# Antibody Fv variants against a Uma2 family endonuclease

Target, a Uma2 family endonuclease from Actinomycetes: MFSITVSRALTVADVLAAFVELTPPGVRLVVQPDEADIPDDVGDLWIRLVGNDDPAWPLSLDVVGGYDSALGPYPDLRVAEHMGVRHGVDVLCGVDPSVSDVDPLDPYYRLALVGGRWYLASAAGTRLMGPYVVADADGFREEPGDEPVELIRPVVVDIPEP

Starting Fv: VH: EVQLVQSGAEVKKPGASVKVSCKASGYTMVVYDTHWVRQAPGQGLEWIGYIDPEDGRVTYARKFQGRVTMTADTSTSTVYMELSSLRSEDTAVYYCARRNWLSSKGFDYWGQGTLVTVSS VL: DVQVTQSPSSLSASVGDRVTITCRSSQSIFDRFNKTATSWYLHKPGKAPQLLIYEISNRASGVPDRFSGSGSGTDFTLTISSLQPEDFATYYCQQLNAGFSTFGQGTKVEIK

Computed backbone of the complex, before any changes:
Amino acid sequence: MFSITVSRALTVADVLAAFVELTPPGVRLVVQPDEADIPDDVGDLWIRLVGNDDPAWPLSLDVVGGYDSALGPYPDLRVAEHMGVRHGVDVLCGVDPSVSDVDPLDPYYRLALVGGRWYLASAAGTRLMGPYVVADADGFREEPGDEPVELIRPVVVDIPEP
Amino acid sequence: EVQLVQSGAEVKKPGASVKVSCKASGYTMVVYDTHWVRQAPGQGLEWIGYIDPEDGRVTYARKFQGRVTMTADTSTSTVYMELSSLRSEDTAVYYCARRNWLSSKGFDYWGQGTLVTVSS
Amino acid sequence: DVQVTQSPSSLSASVGDRVTITCRSSQSIFDRFNKTATSWYLHKPGKAPQLLIYEISNRASGVPDRFSGSGSGTDFTLTISSLQPEDFATYYCQQLNAGFSTFGQGTKVEIK
């Protein structure tokens, strides 16, 4: 199971077309437009579109299923590169210790594909991380994040061919 | 019905390894992570890590990185946790638990626990 | 790393008392659904932990109405409105963050 986040709202049709190109013939794809319960038939790969409250990063894709036969190794990074080429989008992925030197338990680090190049990035203070707490003289309140994703430095990502 | 059934109690010497199994039944593992939690005598619950049984991806708590290995066998619906270089402070009851990756729910079902005793 | 602290560490109460347990996180954290995944568990010796509350205030299936959760930001509370003999246990709060978790140190509830 993995999630990626993209810089533009894609339709179910856009996502389905990308995954048809990524997967061998015969892979059954199920693509859903919302947070609905798991369908009775999830196919070989199940993809759920999840809306985000961030206009710079409006959509996440949740991907569930057997990756070995369908997507190969590093499936999140592979999907991200394909989305970047196919739809001209920027993509955020989770950190991978093989391609970064940051703590994978830090919730704010991301691998970002921006303009076809990979970066170590930070989502700290963004709307993607949800509201943050502000303390003042009267107690605390929640504020929405409003910082952009920070591109920290370029990184080299070498994804083996399937 | 949902069940997680763990392997039996183990007695180990310092420096050895232990491998605990967790067999799942009554649910499809495809949307559930399996988490491991321990409780040492007189201590609270301590999170060890989790595994995605479908792709084998793992996340380990910092304290356990380098000593813990989690694996899954989807053909038997079984998850394993192996802890190496055992010390006396690793004496604890070890639990597996499931979490629905598609929700904000907690650990709704737990294994019965496995006592691991490390003594010289 | 996220630190989670419970208060009190232990308490003694009588059947019928109102019991309040607090949980504080070192930072405000949201899961991948932009929700605060704070959960509460009941644990008795020799048994597996039992989920009571998830997502701050939602009761798990089969959990009695006397259990309630509240909070926001970094401060969360479990309340037992009328303590029963079977509520005699240790209670743990949990913060779940992007797939990893931190437990509080526990609160032991003893009946006088």

Numbering runs sequentially along each chain, and binder residues are labelled heavy or light.

The heavy chain covers the target's N-terminal M1 and a strand surface that includes W46, R48, D62 and V64. The light chain also reaches target D62, along with the regions around L105 and P131.

All structures and binding changes here come from computer prediction, not measurement. Each variant is built on the incumbent, the best design so far, and compared with it.

## The strand surface and the N-terminus

The first variant combines heavy W101S, heavy L102Q and light F30M. In CDR-H3, heavy W101 rests on target M1, F2, S3, D62 and V64, and heavy L102 on target I38, W46 and R48. Light F30 covers target M129, G130 and P131. Predicted affinity decreases sharply relative to the start. The variant has no reliable placement, probably because small or polar side chains cannot replace the lost nonpolar surface, though no edit is isolated.

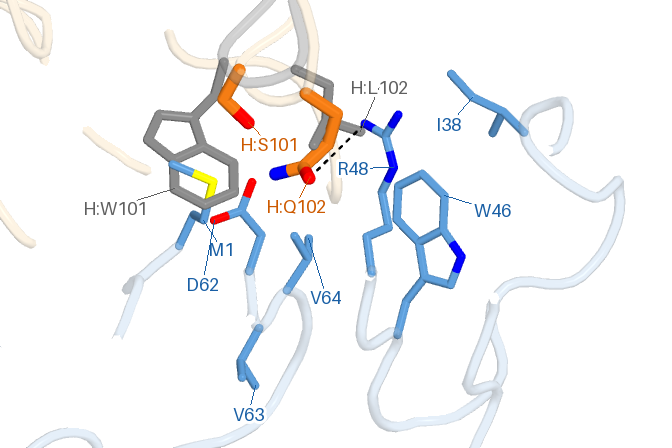
Heavy L102Q and W101S near target M1, W46, R48 and V64, with old side chains gray, new ones orange and target residues blue. Throughout, dashed lines are the polar contacts of just the one model drawn; the text follows the consensus of the predictions, so the two can differ.

Next come heavy D33I, D52I and T59E. Heavy D52 lies against target M1 and hydrogen-bonds to its backbone, while heavy D33 grazes target M1 and heavy T59 grazes target L105. Modelled affinity after these edits is greatly reduced. No dependable pose emerges, and removing both carboxylates near the target's N-terminus may contribute.

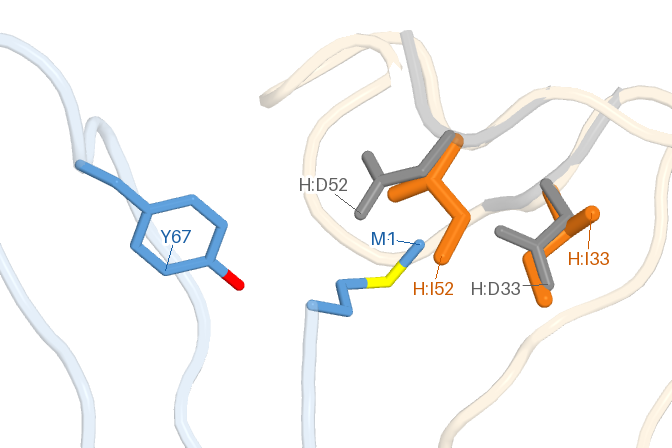
Heavy D52I and D33I, laid onto the earlier pose, near target M1 and Y67.

Heavy D33E lengthens the acidic side chain that skims target M1. Predicted engagement intensifies, and this variant becomes the incumbent. Heavy E33 still only skims that residue, but heavy E54 gains hydrogen bonds to the backbone of target M1 and G65. Light Q27 loses its hydrogen bond to target Y108, and light F100 its contact with target P107. The benefit seems indirect, perhaps a small reseating of the heavy loops.

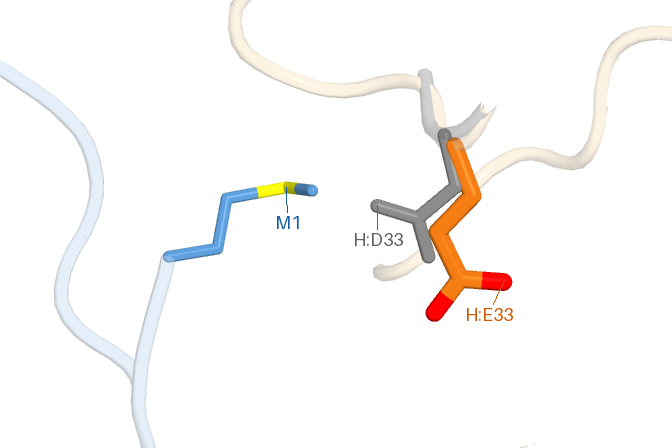
Heavy D33E beside target M1.

## CDR-H3 and its neighbouring loops

Heavy N100I is paired with light N34G and A37Y. Heavy N100 brushes target I38, light N34 hydrogen-bonds to the backbone of target G130, and light A37 has no lasting target contact. Together, the edits are predicted to impair binding severely. The complex becomes uncertain, possibly through the lost hydrogen bond or altered loop shapes.

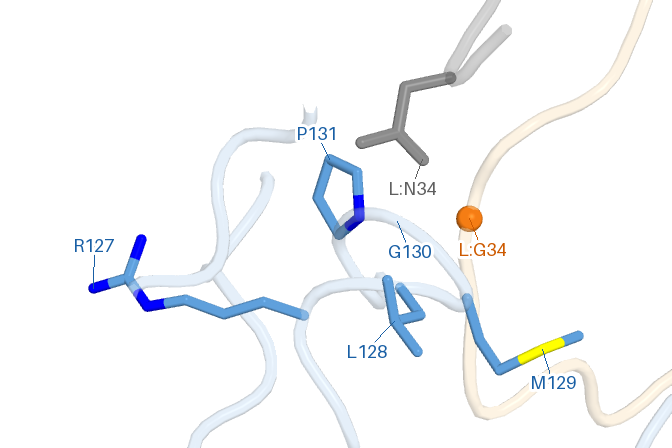
Light N34G, laid onto the earlier pose, beside target R127 through P131.

Another variant carries heavy R57K, heavy L102M and light R32F. Heavy R57 now only skirts target M1, F2 and D76. Heavy L102 nestles among target I38, W46, R48 and D62, with a backbone hydrogen bond to R48. Light R32 forms a salt bridge with target D62, close to the like charge of target R48. The computed consequence is much weaker binding. No trustworthy pose remains, and losing the salt bridge may outweigh any relief from repulsion, although the heavy edits could also be responsible.

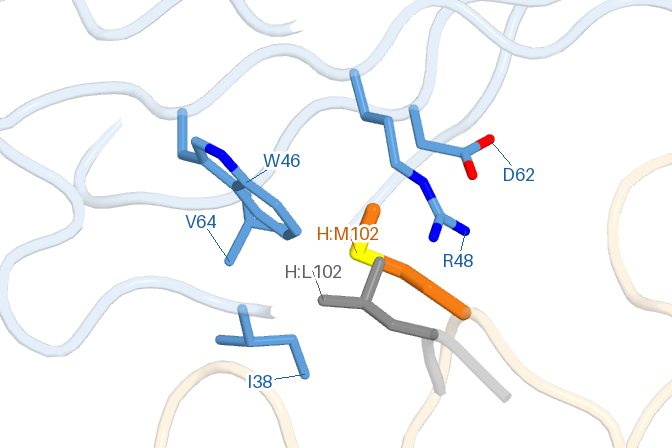
Heavy L102M among target I38, W46, R48 and D62.

Heavy D55K, R99F and N100I follow. Heavy D55 hydrogen-bonds to the backbone of target M1 and leans on target Y67. Heavy R99 has no persistent target partner, and heavy N100 brushes target I38. Predicted affinity falls far below the incumbent's. The binder cannot be placed with confidence. Reversing a charge near the target's N-terminus is one plausible cause, and disturbing CDR-H3 is another.

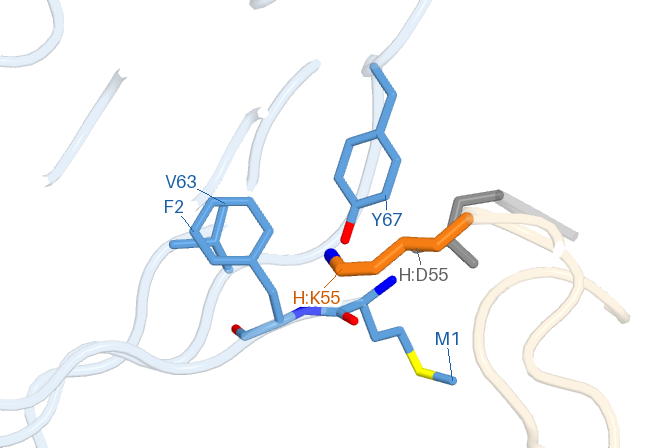
Heavy D55K, laid onto the earlier pose, near target M1, F2 and Y67.

Heavy N100M changes only the asparagine at the fringe of target I38. Expected affinity after this edit is greatly reduced. The pose becomes unreliable, which so faint a contact does not explain. The asparagine may support the loop shape that presents heavy W101 and L102, an inference that also fits both variants containing heavy N100I.

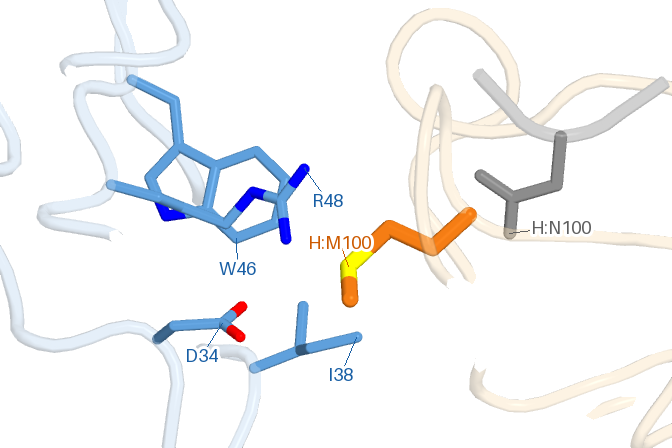
Heavy N100M near target D34, I38, W46 and R48.

## CDR-H1 and the surface around target V64

Heavy V30I, E33V and W101K arrive together. Heavy V30 touches target V64, heavy E33 skims target M1, and heavy W101 spans target M1 through S3, D62 and V64. Modelled engagement wanes drastically. No credible arrangement is found. Lysine probably cannot replace the broad indole ring, although neither substitution of heavy W101 is made alone.

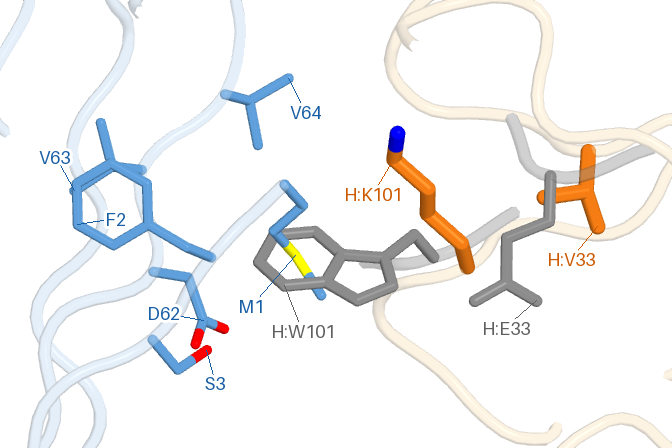
Heavy W101K and E33V near target M1, F2, S3, D62 and V64.

The next edits are heavy V31W, Y32R and D55S. Heavy V31 lightly contacts target M1 and V64, heavy Y32 grazes target M1, and heavy D55 holds target Y67 and the M1 backbone. In this binder, the combination is predicted to impair binding greatly. With the placement uncertain, crowding by tryptophan and a less acidic patch near target M1 are only candidate explanations.

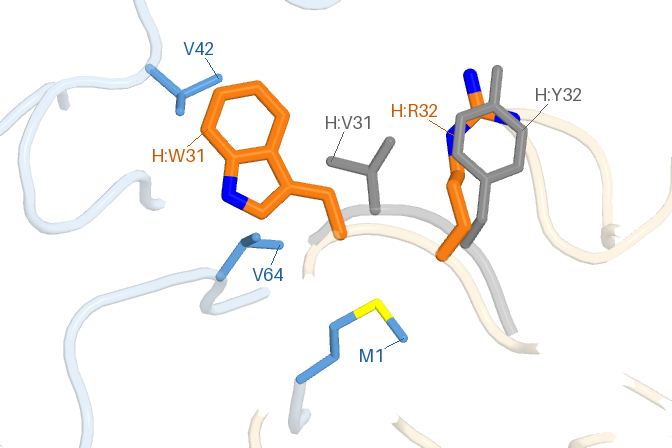
Heavy V31W and Y32R, laid onto the earlier pose, near target M1, V42 and V64.

## The backbone of the target's loops

Light N34D puts a charge on the residue that hydrogen-bonds to the backbone of target G130. The predicted consequence is weakened binding. The aspartate keeps no stable target contact, perhaps because it cannot donate a hydrogen bond as the amide can.

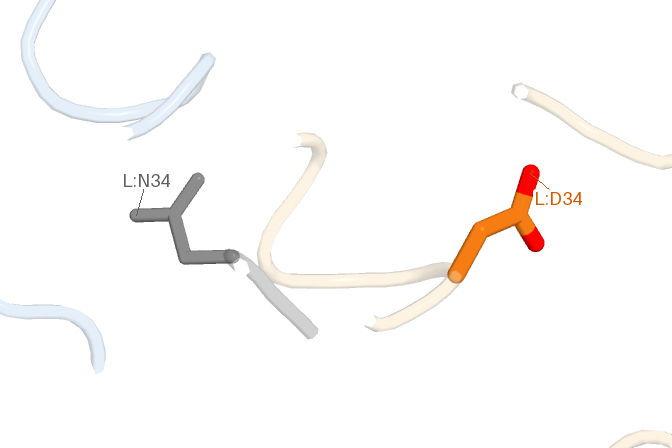
Light N34D, with the old binder laid onto the new pose and no target residue close enough to draw.

Light G99N adds a side chain at a CDR-L3 position with no regular target contact. Computed affinity increases, and the edit joins heavy D33E in the incumbent. Light N99 hydrogen-bonds to the backbone of target P104 and D106 and sits against L105 and P107. A short amide appears well suited to the exposed backbone of this proline-containing loop.

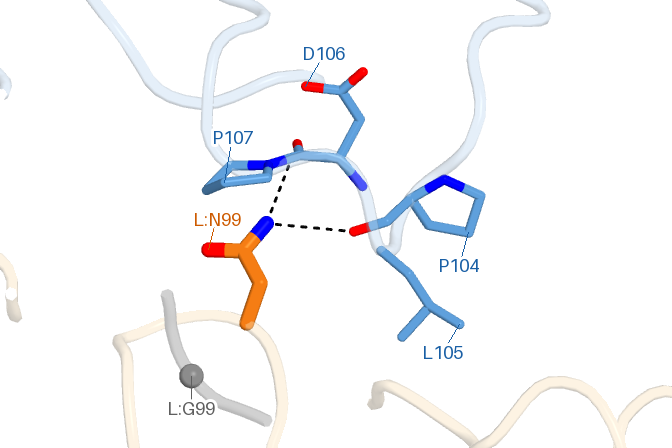
Light G99N beside target P104, L105, D106 and P107.

Heavy D52I, now alone, replaces an aspartate that touches target M1 and bonds to its backbone. Predicted affinity after the edit is reduced. Isoleucine keeps the packing but loses the hydrogen bond, suggesting that the polar interaction matters here.

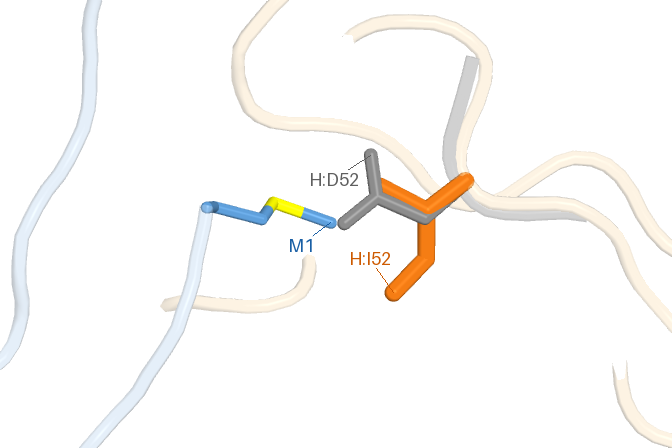
Heavy D52I beside target M1.

## CDR-L1 and the adjoining surface

Heavy E33D is combined with light F33Y and N34F. All the old contacts are faint: heavy E33 with target M1, light F33 with target R48, V50 and D62, and light N34 now with target R127 through G130. Modelled engagement wanes steeply. The pose shifts, bringing light Y33 to target S3, G94 and R110, and light F34 to target P107 and R110. New salt bridges join light D31 to target R110 and light K35 to target D62. However, light R32 loses target D62, light N99 loses target L105 and D106, and light D1 nears the like-charged target D106. The new contacts apparently fail to compensate.

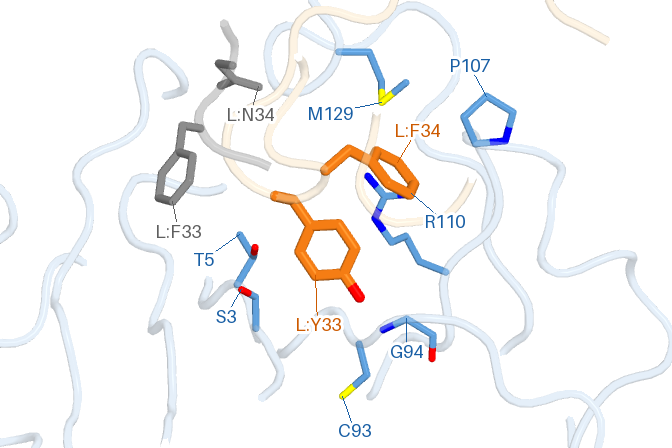
Light F33Y and N34F near target S3, G94, P107 and R110, with the old binder laid onto the new pose.

Heavy V31I is combined with light S28F and F30Y. In this incumbent, heavy V31 meets target I38 and V64, light S28 meets target Y132 and V133, and light F30 meets target P131. The edits are predicted to improve binding, and all are carried forward. Heavy I31 and light Y30 keep the same partners, light F28 forms a backbone-to-backbone hydrogen bond with target V133, and heavy W47 gains contact with target L105. Better overall seating is plausible, but no single edit can take the credit.

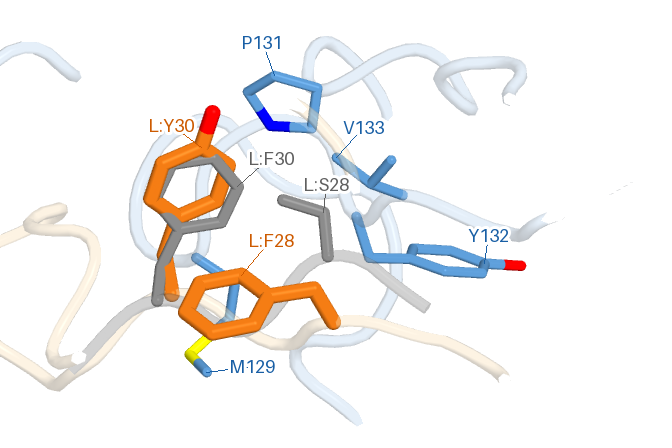
Light F30Y and S28F beside target M129, P131, Y132 and V133.

Light I29L, N34Y and N99G come together. Light I29 rests on target P107 and Y108, and light N34 skims target R127 through G130. Light N99 bonds to the backbone of target P104 and touches L105 and P107. The computed consequence is greatly weakened binding. Light Y34 reaches target N52 and L128, but light L29 and G99 hold no steady contacts, and heavy W47 loses target L105. Releasing the target loop from P104 to Y108 is the likely cost.

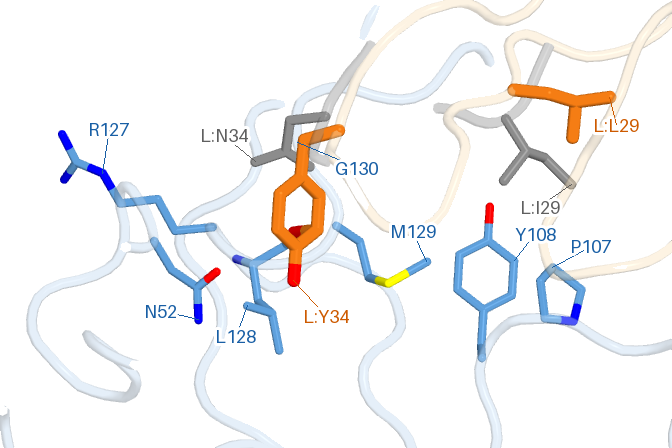
Light N34Y and I29L near target N52, P107, Y108 and L128.

## The whole interface

The best design carries heavy V31I and D33E with light S28F, F30Y and G99N. Its modelled interface is confident, and its predicted binding is far better than the start's.

Final Fv: VH: EVQLVQSGAEVKKPGASVKVSCKASGYTMVIYETHWVRQAPGQGLEWIGYIDPEDGRVTYARKFQGRVTMTADTSTSTVYMELSSLRSEDTAVYYCARRNWLSSKGFDYWGQGTLVTVSS VL: DVQVTQSPSSLSASVGDRVTITCRSSQFIYDRFNKTATSWYLHKPGKAPQLLIYEISNRASGVPDRFSGSGSGTDFTLTISSLQPEDFATYYCQQLNANFSTFGQGTKVEIK

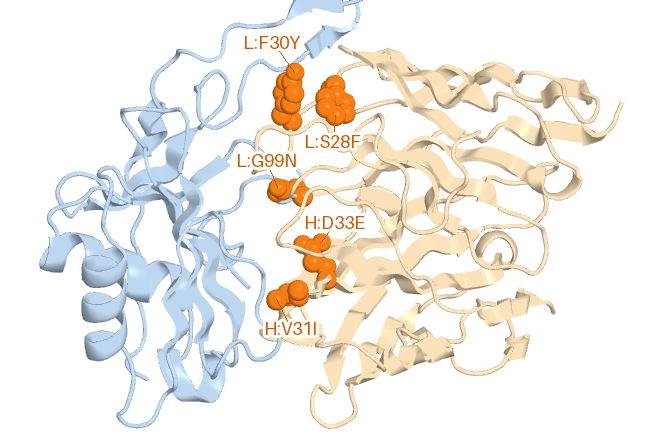
The final complex, with the target pale blue, the binder pale orange and side chains that differ from the start as orange spheres.

On the target's strand surface, the predictions favor aromatic heavy W101 and aliphatic heavy V30, I31 and L102, with positive light R32 opposite target D62. Around target P131 and V133, they favor an aromatic ring at light 30 and backbone pairing at light 28. These preferences rest on contacts and combined edits.

Single edits give firmer guidance. Near target M1, the predictions favor glutamate over aspartate at heavy 33 and aspartate over isoleucine at heavy 52. They also favor asparagine at heavy 100, light 34 and light 99, the last holding the target's P104 to Y108 loop alongside light I29, light F100 and heavy W47.

They disfavor an acid at light 34, a hydrophobic side chain at heavy 100, and combinations that strip acids from around target M1, make heavy 101 and 102 polar, or give up the target L105 loop for new aromatic contacts.